# Side-chain substitutions in a minibinder against outer envelope pore protein 21B

The binder covers a largely hydrophobic stretch of β-strands on chloroplastic outer envelope pore protein 21B from rosids. Leucine, isoleucine and aromatic side chains make up much of this surface, which also takes in both ends of the target chain and loops bearing threonine and basic residues.

Target sequence: MQTSLRYSGDSKALRIHAKEKFPIDSKTHLQDSYCLLREAFYYSTLISLLFHVQGELDTRTGVPNNFCAMIRHSYHDLFTSLGVGMRYDKRDKVRYTLRGKKSFLVTNDDSVNFVIKGRYDVDQEFKGRKSEGAAEFIYKIFNFQKDQDVRLKVGYEVFEQVPYLQIRENNWTLNADMNGRWNIRFDL

Starting minibinder, 93 residues: HNEITVIFKYQSPETTLIVIAITMPGNITVFVVIKIIKEDDGDLEVKVAIIISRDDGPYEMIGFYYDVYNYPKGTSVDDIARDAVDDAIRRAN

Predicted structure:
Amino acid sequence: MQTSLRYSGDSKALRIHAKEKFPIDSKTHLQDSYCLLREAFYYSTLISLLFHVQGELDTRTGVPNNFCAMIRHSYHDLFTSLGVGMRYDKRDKVRYTLRGKKSFLVTNDDSVNFVIKGRYDVDQEFKGRKSEGAAEFIYKIFNFQKDQDVRLKVGYEVFEQVPYLQIRENNWTLNADMNGRWNIRFDL
Amino acid sequence: HNEITVIFKYQSPETTLIVIAITMPGNITVFVVIKIIKEDDGDLEVKVAIIISRDDGPYEMIGFYYDVYNYPKGTSVDDIARDAVDDAIRRAN
Repeated sequence: MQTSLRYSGDSKALRIHAKEKFPIDSKTHLQDSYCLLREAFYYSTLISLLFHVQGELDTRTGVPNNFCAMIRHSYHDLFTSLGVGMRYDKRDKVRYTLRGKKSFLVTNDDSVNFVIKGRYDVDQEFKGRKSEGAAEFIYKIFNFQKDQDVRLKVGYEVFEQVPYLQIRENNWTLNADMNGRWNIRFDL
Repeated sequence: HNEITVIFKYQSPETTLIVIAITMPGNITVFVVIKIIKEDDGDLEVKVAIIISRDDGPYEMIGFYYDVYNYPKGTSVDDIARDAVDDAIRRAN
């Protein structure tokens, strides 16, 4: 169970986020996920299929403010993943989501990567649609002497036309963009 | 009198997550996030986050505390949760 605390400049309340991943390679995992919507798609050992569920609790209201269930299909040889799923928010709106990501090694040691990614959301009536697309460079630094794991992302979101930055050190993550939006994440 | 509610509990072979809400006098709400990780030797690494807020019309987060504890194997999850709740109440007072 991945667990994090999240705080954004737009919200004055801290949010508790939890995510669990289930490999869909066995009957046991499929049974565990039957209460959640899911379609399985299997390939050879070069391909992996993952079901994940995540939710977020807003500490202002004390109730869940969103929920997401996704199936992700990863093509490890191509550094590519595709995901389909659904999101539910507090307004009782269900949206269907499609995600795609492809990574490119820039350096031989995997310290620098280039990533393109996209997301497409549509509501149940297919009237509300939202597209997101981004390109980013990712720089990874690990200092063995100080046990530091540092990650820097510099990217550009194409549809809003906004540059963004992410700085991660160990369990702390800061996100910011040129529109003045920001958030802090702490991984437990 | 404080009202204590377990609002979320998830358990897997290696990890337990518990979220507890405490309602206290003075429009104070405390969330206790407890993550229990079973290590290879069976000992428990316990991560506790305590979030204290007050809603007197304006909502304010008035405290945030985080610590990591180690417990011997066989320690009851209920005892760990009780310790964390007691600590949270002390910090909120």

All structures and binding outcomes described here are computational predictions, not measurements.

In the starting complex, binder Y10 and L17 lie against the target's N-terminal M1, while binder K35 links the backbone of that residue to the backbone of the target's C-terminal L188. Binder F31, V33, I51 and F64 cover the patch formed by target L5, L14 and I16, and binder Y59 reaches the loops around target A13 and R60. Each design is built from the best one so far, the incumbent, and compared with it.

## A21K

Once A21K is introduced, the binder is predicted to bind more tightly. Neither alanine nor lysine at this strand 2 position makes a steady contact with the target. Elsewhere, binder F8 comes to rest against target M1, and binder Y59 loses its hydrogen bond to target T59. These changes do not clearly explain the gain. A21K is carried forward.

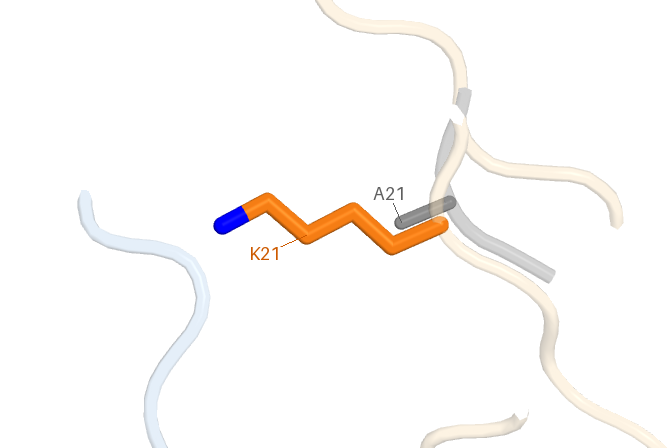
The A21K site, with the old side chain in gray and the new one in orange; target residues, blue in close-ups, are too distant to be drawn. Each close-up shows one of several predicted models, with close polar atoms joined by dashes; the text goes by what most predictions agree on, which may be fewer bonds.

## F31E/V33L

For predicted binding to the target, F31E/V33L is harmful. On strand 3, the phenylalanine touches target I16, L57, T59 and G62, whereas glutamate keeps only T59, to which it hydrogen-bonds. The neighboring leucine retains valine's contact with target I16 and adds L5 and L188. Either a poorly placed carboxylate or the leucine's extra bulk could be responsible.

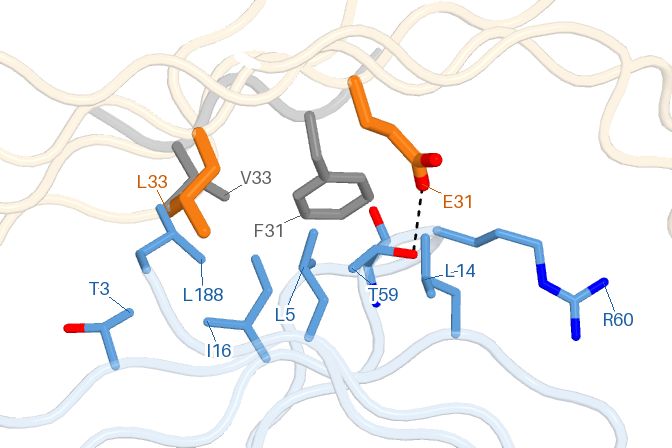
F31E/V33L among target residues including L5, I16, T59 and L188.

## K35W/Y66M

In the K35W/Y66M design, modelled binding is greatly diminished. The incumbent's K35, on strand 3, hydrogen-bonds to the backbone of target M1 and L188, and its Y66, on strand 5, meets target F186. The variant cannot be placed reliably, so its contacts are unknown. Tryptophan probably cannot reproduce the lysine's bridge, although losing the tyrosine ring may also matter.

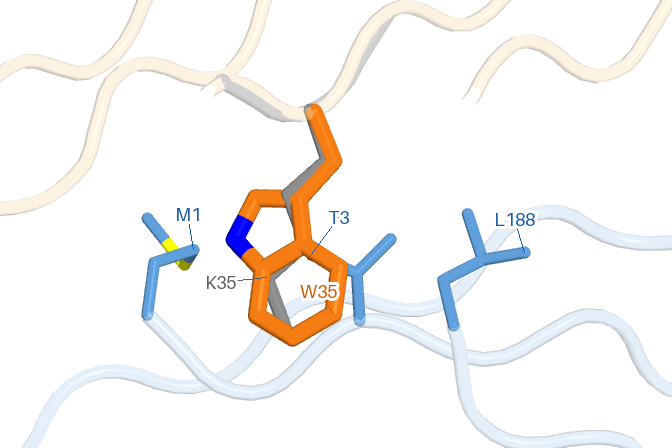
K35W, laid onto the incumbent's pose, beside target M1, T3 and L188.

## Y10I/F31Y

When Y10I/F31Y is introduced into the incumbent, predicted binding is weakened. Isoleucine on strand 1 still touches target M1 but gives up the tyrosine's packing and hydrogen bond with target E20. Binder Y31 retains only target T59, suggesting that the added hydroxyl shifts the ring away from target I16 and L57. The two effects cannot be separated.

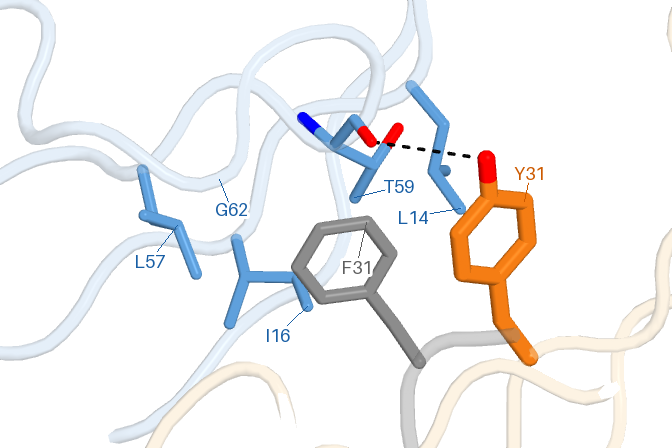
F31Y with target L14, I16, L57, T59 and G62.

## L17R/F64N

For L17R/F64N, the computed verdict on binding is strongly unfavorable. In the incumbent, L17 on strand 2 sits against target M1 and T3, and F64 on strand 5 covers target L5 and L14. No dependable pose emerges for the variant. Both replacements are polar, and burying them where hydrophobic side chains lay is likely to be costly.

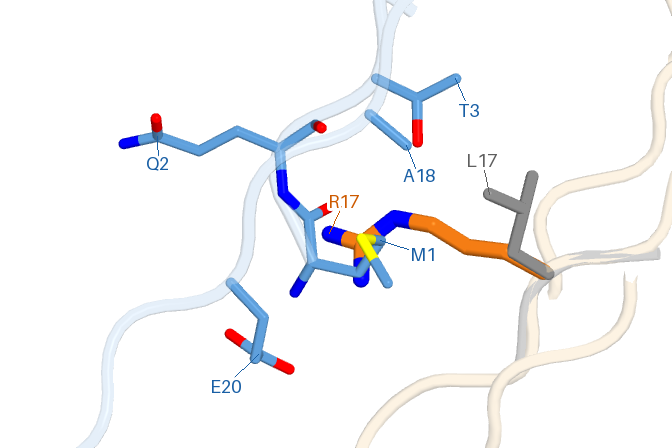
L17R, superimposed on the incumbent's pose, near target M1, Q2, T3, A18 and E20.

## T15M/F64V

With T15M/F64V in place, the design is expected to be a much weaker binder. Methionine on strand 2 firms up a marginal contact with target M1, but valine scarcely reaches target L5 and L14, which the phenylalanine covers. Binder V19 also parts from target I16. Uncovering the leucines is a plausible cause, though F64V is not tested alone.

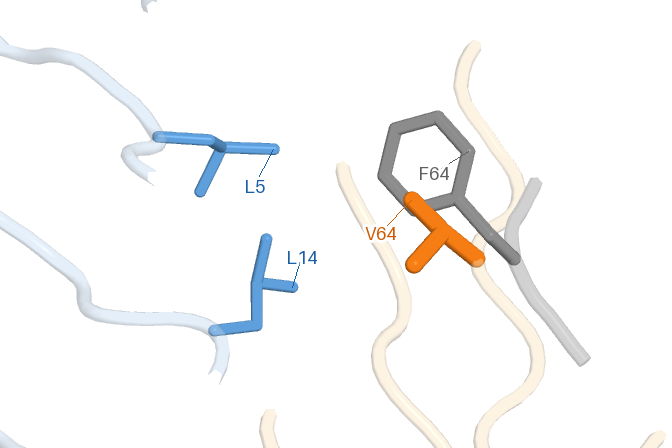
F64V opposite target L5 and L14.

## L17Q

L17Q alone is very harmful to predicted binding. Glutamine keeps leucine's contact with target M1 and adds hydrogen bonds to that residue's backbone and to target T3. Meanwhile, binder K35 loses its own bond to the M1 backbone. The new bonds apparently fail to repay the cost of burying an amide and disturbing the lysine, which argues for a nonpolar side chain here.

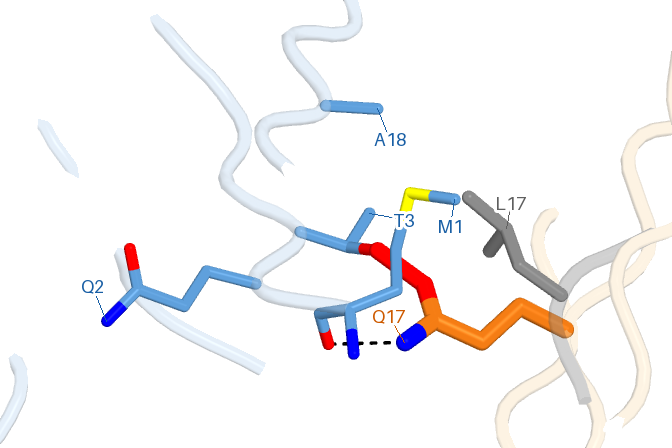
L17Q beside target M1, Q2, T3 and A18.

## Y59S

In the Y59S design, modelled binding is preserved. The tyrosine on strand 5 leans on target A13 and R60, whereas serine only grazes target Y7. The pose shifts, bringing binder F8 to target L57 and separating binder Y10 from target E20. Neither the ring nor the bond to E20 therefore seems indispensable. The incumbent stays.

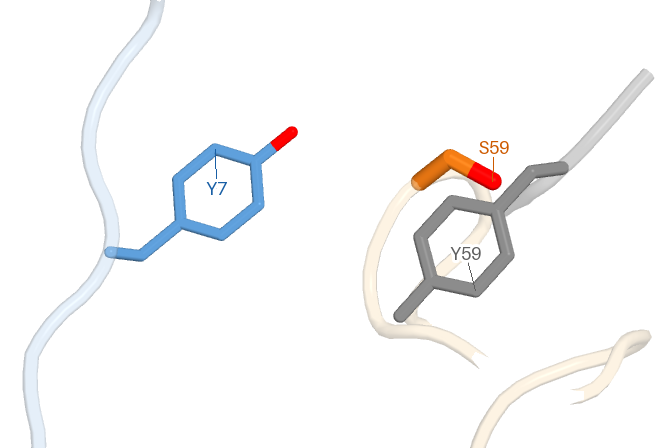
Y59S near target Y7, with the old binder laid onto the new pose.

## Y59R

Introducing Y59R into the incumbent weakens predicted binding. Arginine trades the tyrosine's packing for glancing contacts with target Y7, K12, T59 and R60. Since serine is tolerated, loss of the ring is an unlikely explanation. Repulsion from the positively charged K12 and R60 of the target fits better.

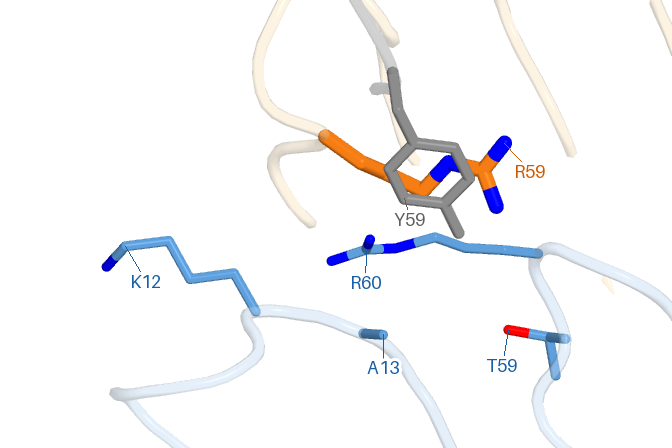
Y59R with target K12, A13, T59 and R60.

## Y10F/A49L

The predicted verdict on Y10F/A49L is strongly unfavorable. Phenylalanine stays against target M1 and E20 but lacks the hydroxyl that bonds to E20. On strand 4, where alanine only brushes target L5, leucine engages both L5 and L188. Binder V19 and F31, however, lose target I16, so the larger residue may prop the surfaces apart. A contribution from Y10F cannot be excluded.

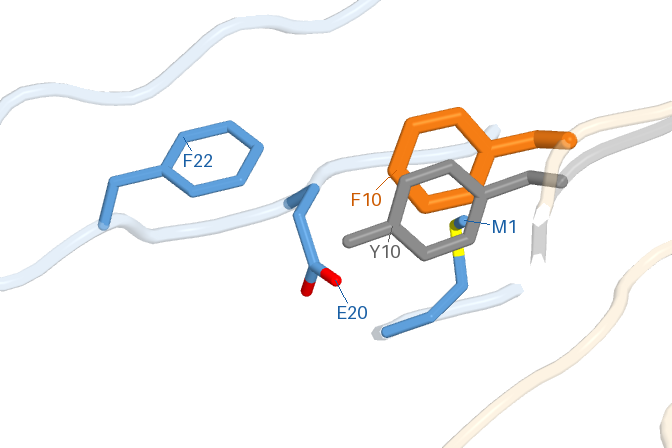
Y10F alongside target M1, E20 and F22.

## Y59W/M61V

Once Y59W/M61V is introduced, the binder is predicted to be neither tighter nor weaker. Tryptophan settles against target Y7 instead of A13 and R60, while valine, also on strand 5, loses methionine's contact with target L14. This part of the binder appears tolerant, unless the substitutions offset each other. Neither is kept.

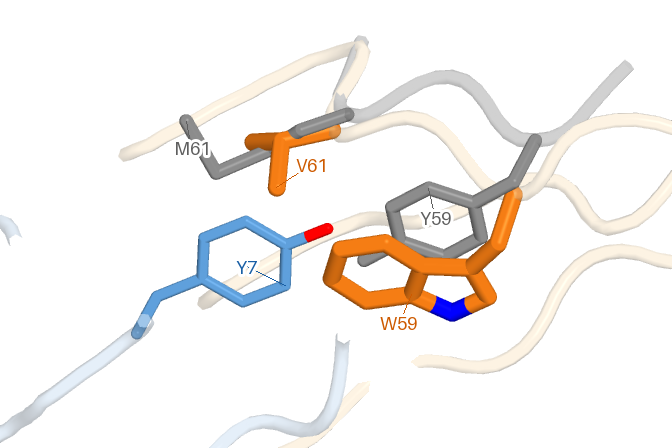
Y59W/M61V near target Y7, with the old binder superimposed on the new pose.

## K35D/Y59R

For computed binding, K35D/Y59R is severely harmful. Aspartate hydrogen-bonds to target T3 but abandons the lysine's bonds to target M1 and L188, and arginine merely skims target T59 and R60. Y59R alone carries a smaller penalty, so K35D probably adds to the damage. A short, negative side chain cannot replace lysine as a donor to backbone oxygens.

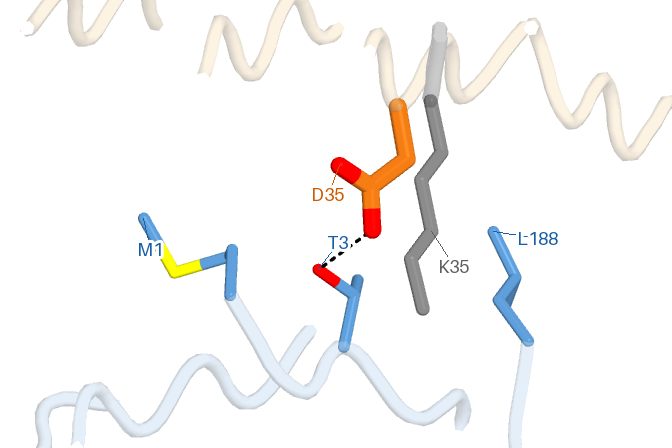
K35D with target M1, T3 and L188.

## I7W/V19M

In the I7W/V19M design, predicted binding is sharply diminished. On strand 1, tryptophan turns a faint contact with target L57 into packing against L57 and G62. On strand 2, methionine touches target I16 as valine does. The contacts do not explain so large a loss, although either bigger side chain may be hard to accommodate.

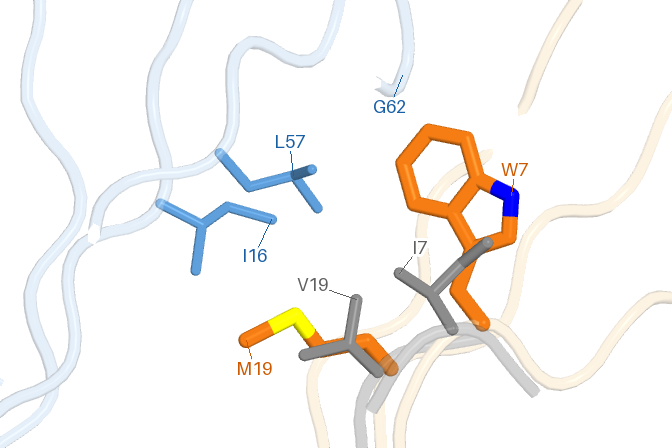
I7W/V19M facing target I16, L57 and G62.

## Y10F/K35R

When Y10F/K35R enters the incumbent, modelled binding is greatly weakened. Phenylalanine keeps target M1 but loses E20. Arginine bonds to the backbone of target M1 yet no longer engages L188. Positive charge alone thus does not seem to preserve the bridge between the termini, but Y10F also appears in another poor design and may share the blame.

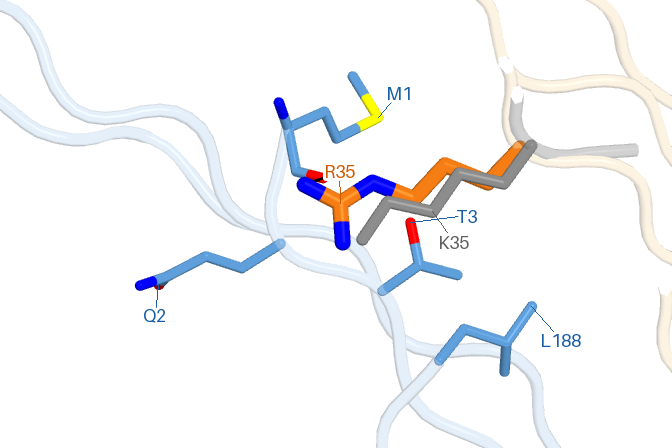
K35R beside target M1, Q2, T3 and L188.

## F31D/I51V

For F31D/I51V, the computed verdict on binding is favorable. Aspartate lies against target L14 and T59, giving up the ring's contacts with I16, L57 and G62. Valine on strand 4 keeps isoleucine's contact with target L14. Binder K21 now hydrogen-bonds to the backbone of target T59 and R60, and binder F8 moves from target M1 to L57.

The short aspartate may make room for K21 and orient it toward the loop, in a way that the longer glutamate or bulky tyrosine would not. The smaller valine could also ease the fit, so credit belongs to the pair. Both are carried forward.

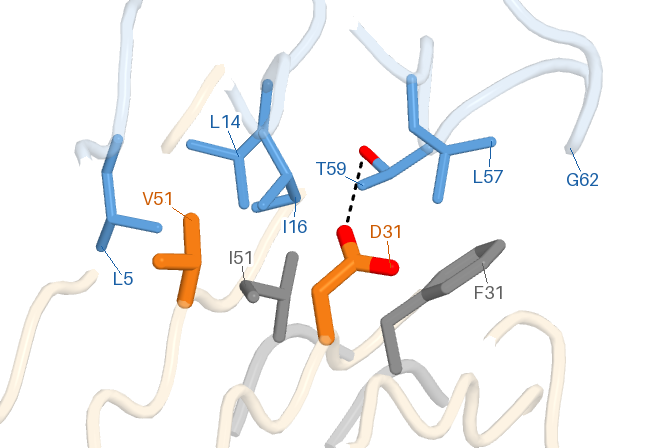
F31D/I51V among target L5, L14, I16, L57, T59 and G62.

## D55V

With D55V added to the new incumbent, expected binding is neither tighter nor weaker. Valine on strand 4 removes the aspartate's salt bridge to target R60 and makes no steady contact of its own, and binder K21 loses its bond to the R60 backbone. New hydrogen bonds from the backbone of binder Y59 to target Y7 and K12 may compensate. D55V is not retained.

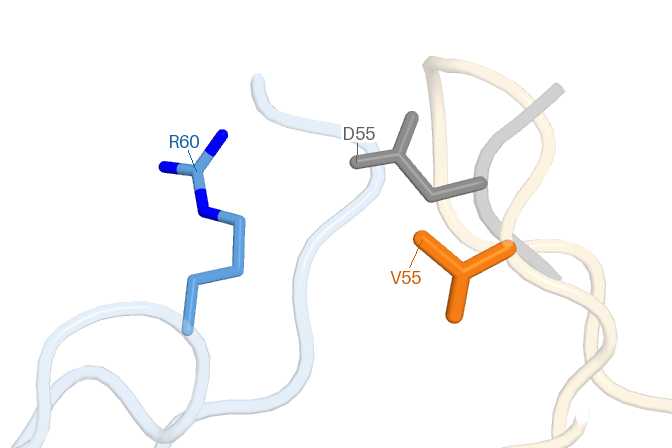
D55V next to target R60.

## The final design: A21K/F31D/I51V

The best design overall carries A21K/F31D/I51V. It is predicted to bind far better than the starting design, and its interface is modelled with confidence.

Final sequence: HNEITVIFKYQSPETTLIVIKITMPGNITVDVVIKIIKEDDGDLEVKVAIVISRDDGPYEMIGFYYDVYNYPKGTSVDDIARDAVDDAIRRAN

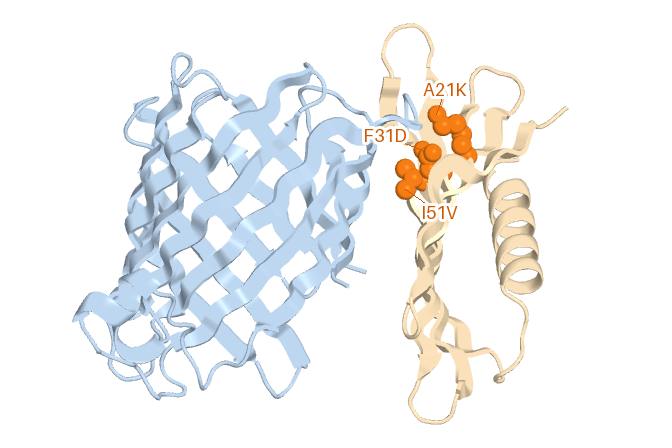
The final complex, with the target in pale blue, the binder in pale orange and the side chains that differ from the start as orange spheres.

## What the target wants from a binder

At the target's termini, the predictions favor leucine at binder position 17, against target M1 and T3, and lysine at position 35, bridging the backbones of target M1 and L188. Binder K47 and Y66 also hold L188. Over the hydrophobic strands, they favor a large nonpolar ring at position 64, which in the final complex meets target L5, W172 and F186, together with compact side chains at binder positions 7, 19, 33, 49 and 51. At the target's T59–R60 loop, the preferred arrangement is binder K21 bonding to the backbone, accompanied by D31 and V51. Binder positions 55, 59 and 61 allow more latitude.

The clearest things to avoid, because single substitutions support them, are a polar residue at binder position 17 and arginine at 59. Paired substitutions also caution against replacing binder Y10 or K35, shrinking F64, or enlarging the compact residues that face the target's sheet. On this surface, extra bulk or an added hydrogen bond does not by itself improve predicted binding.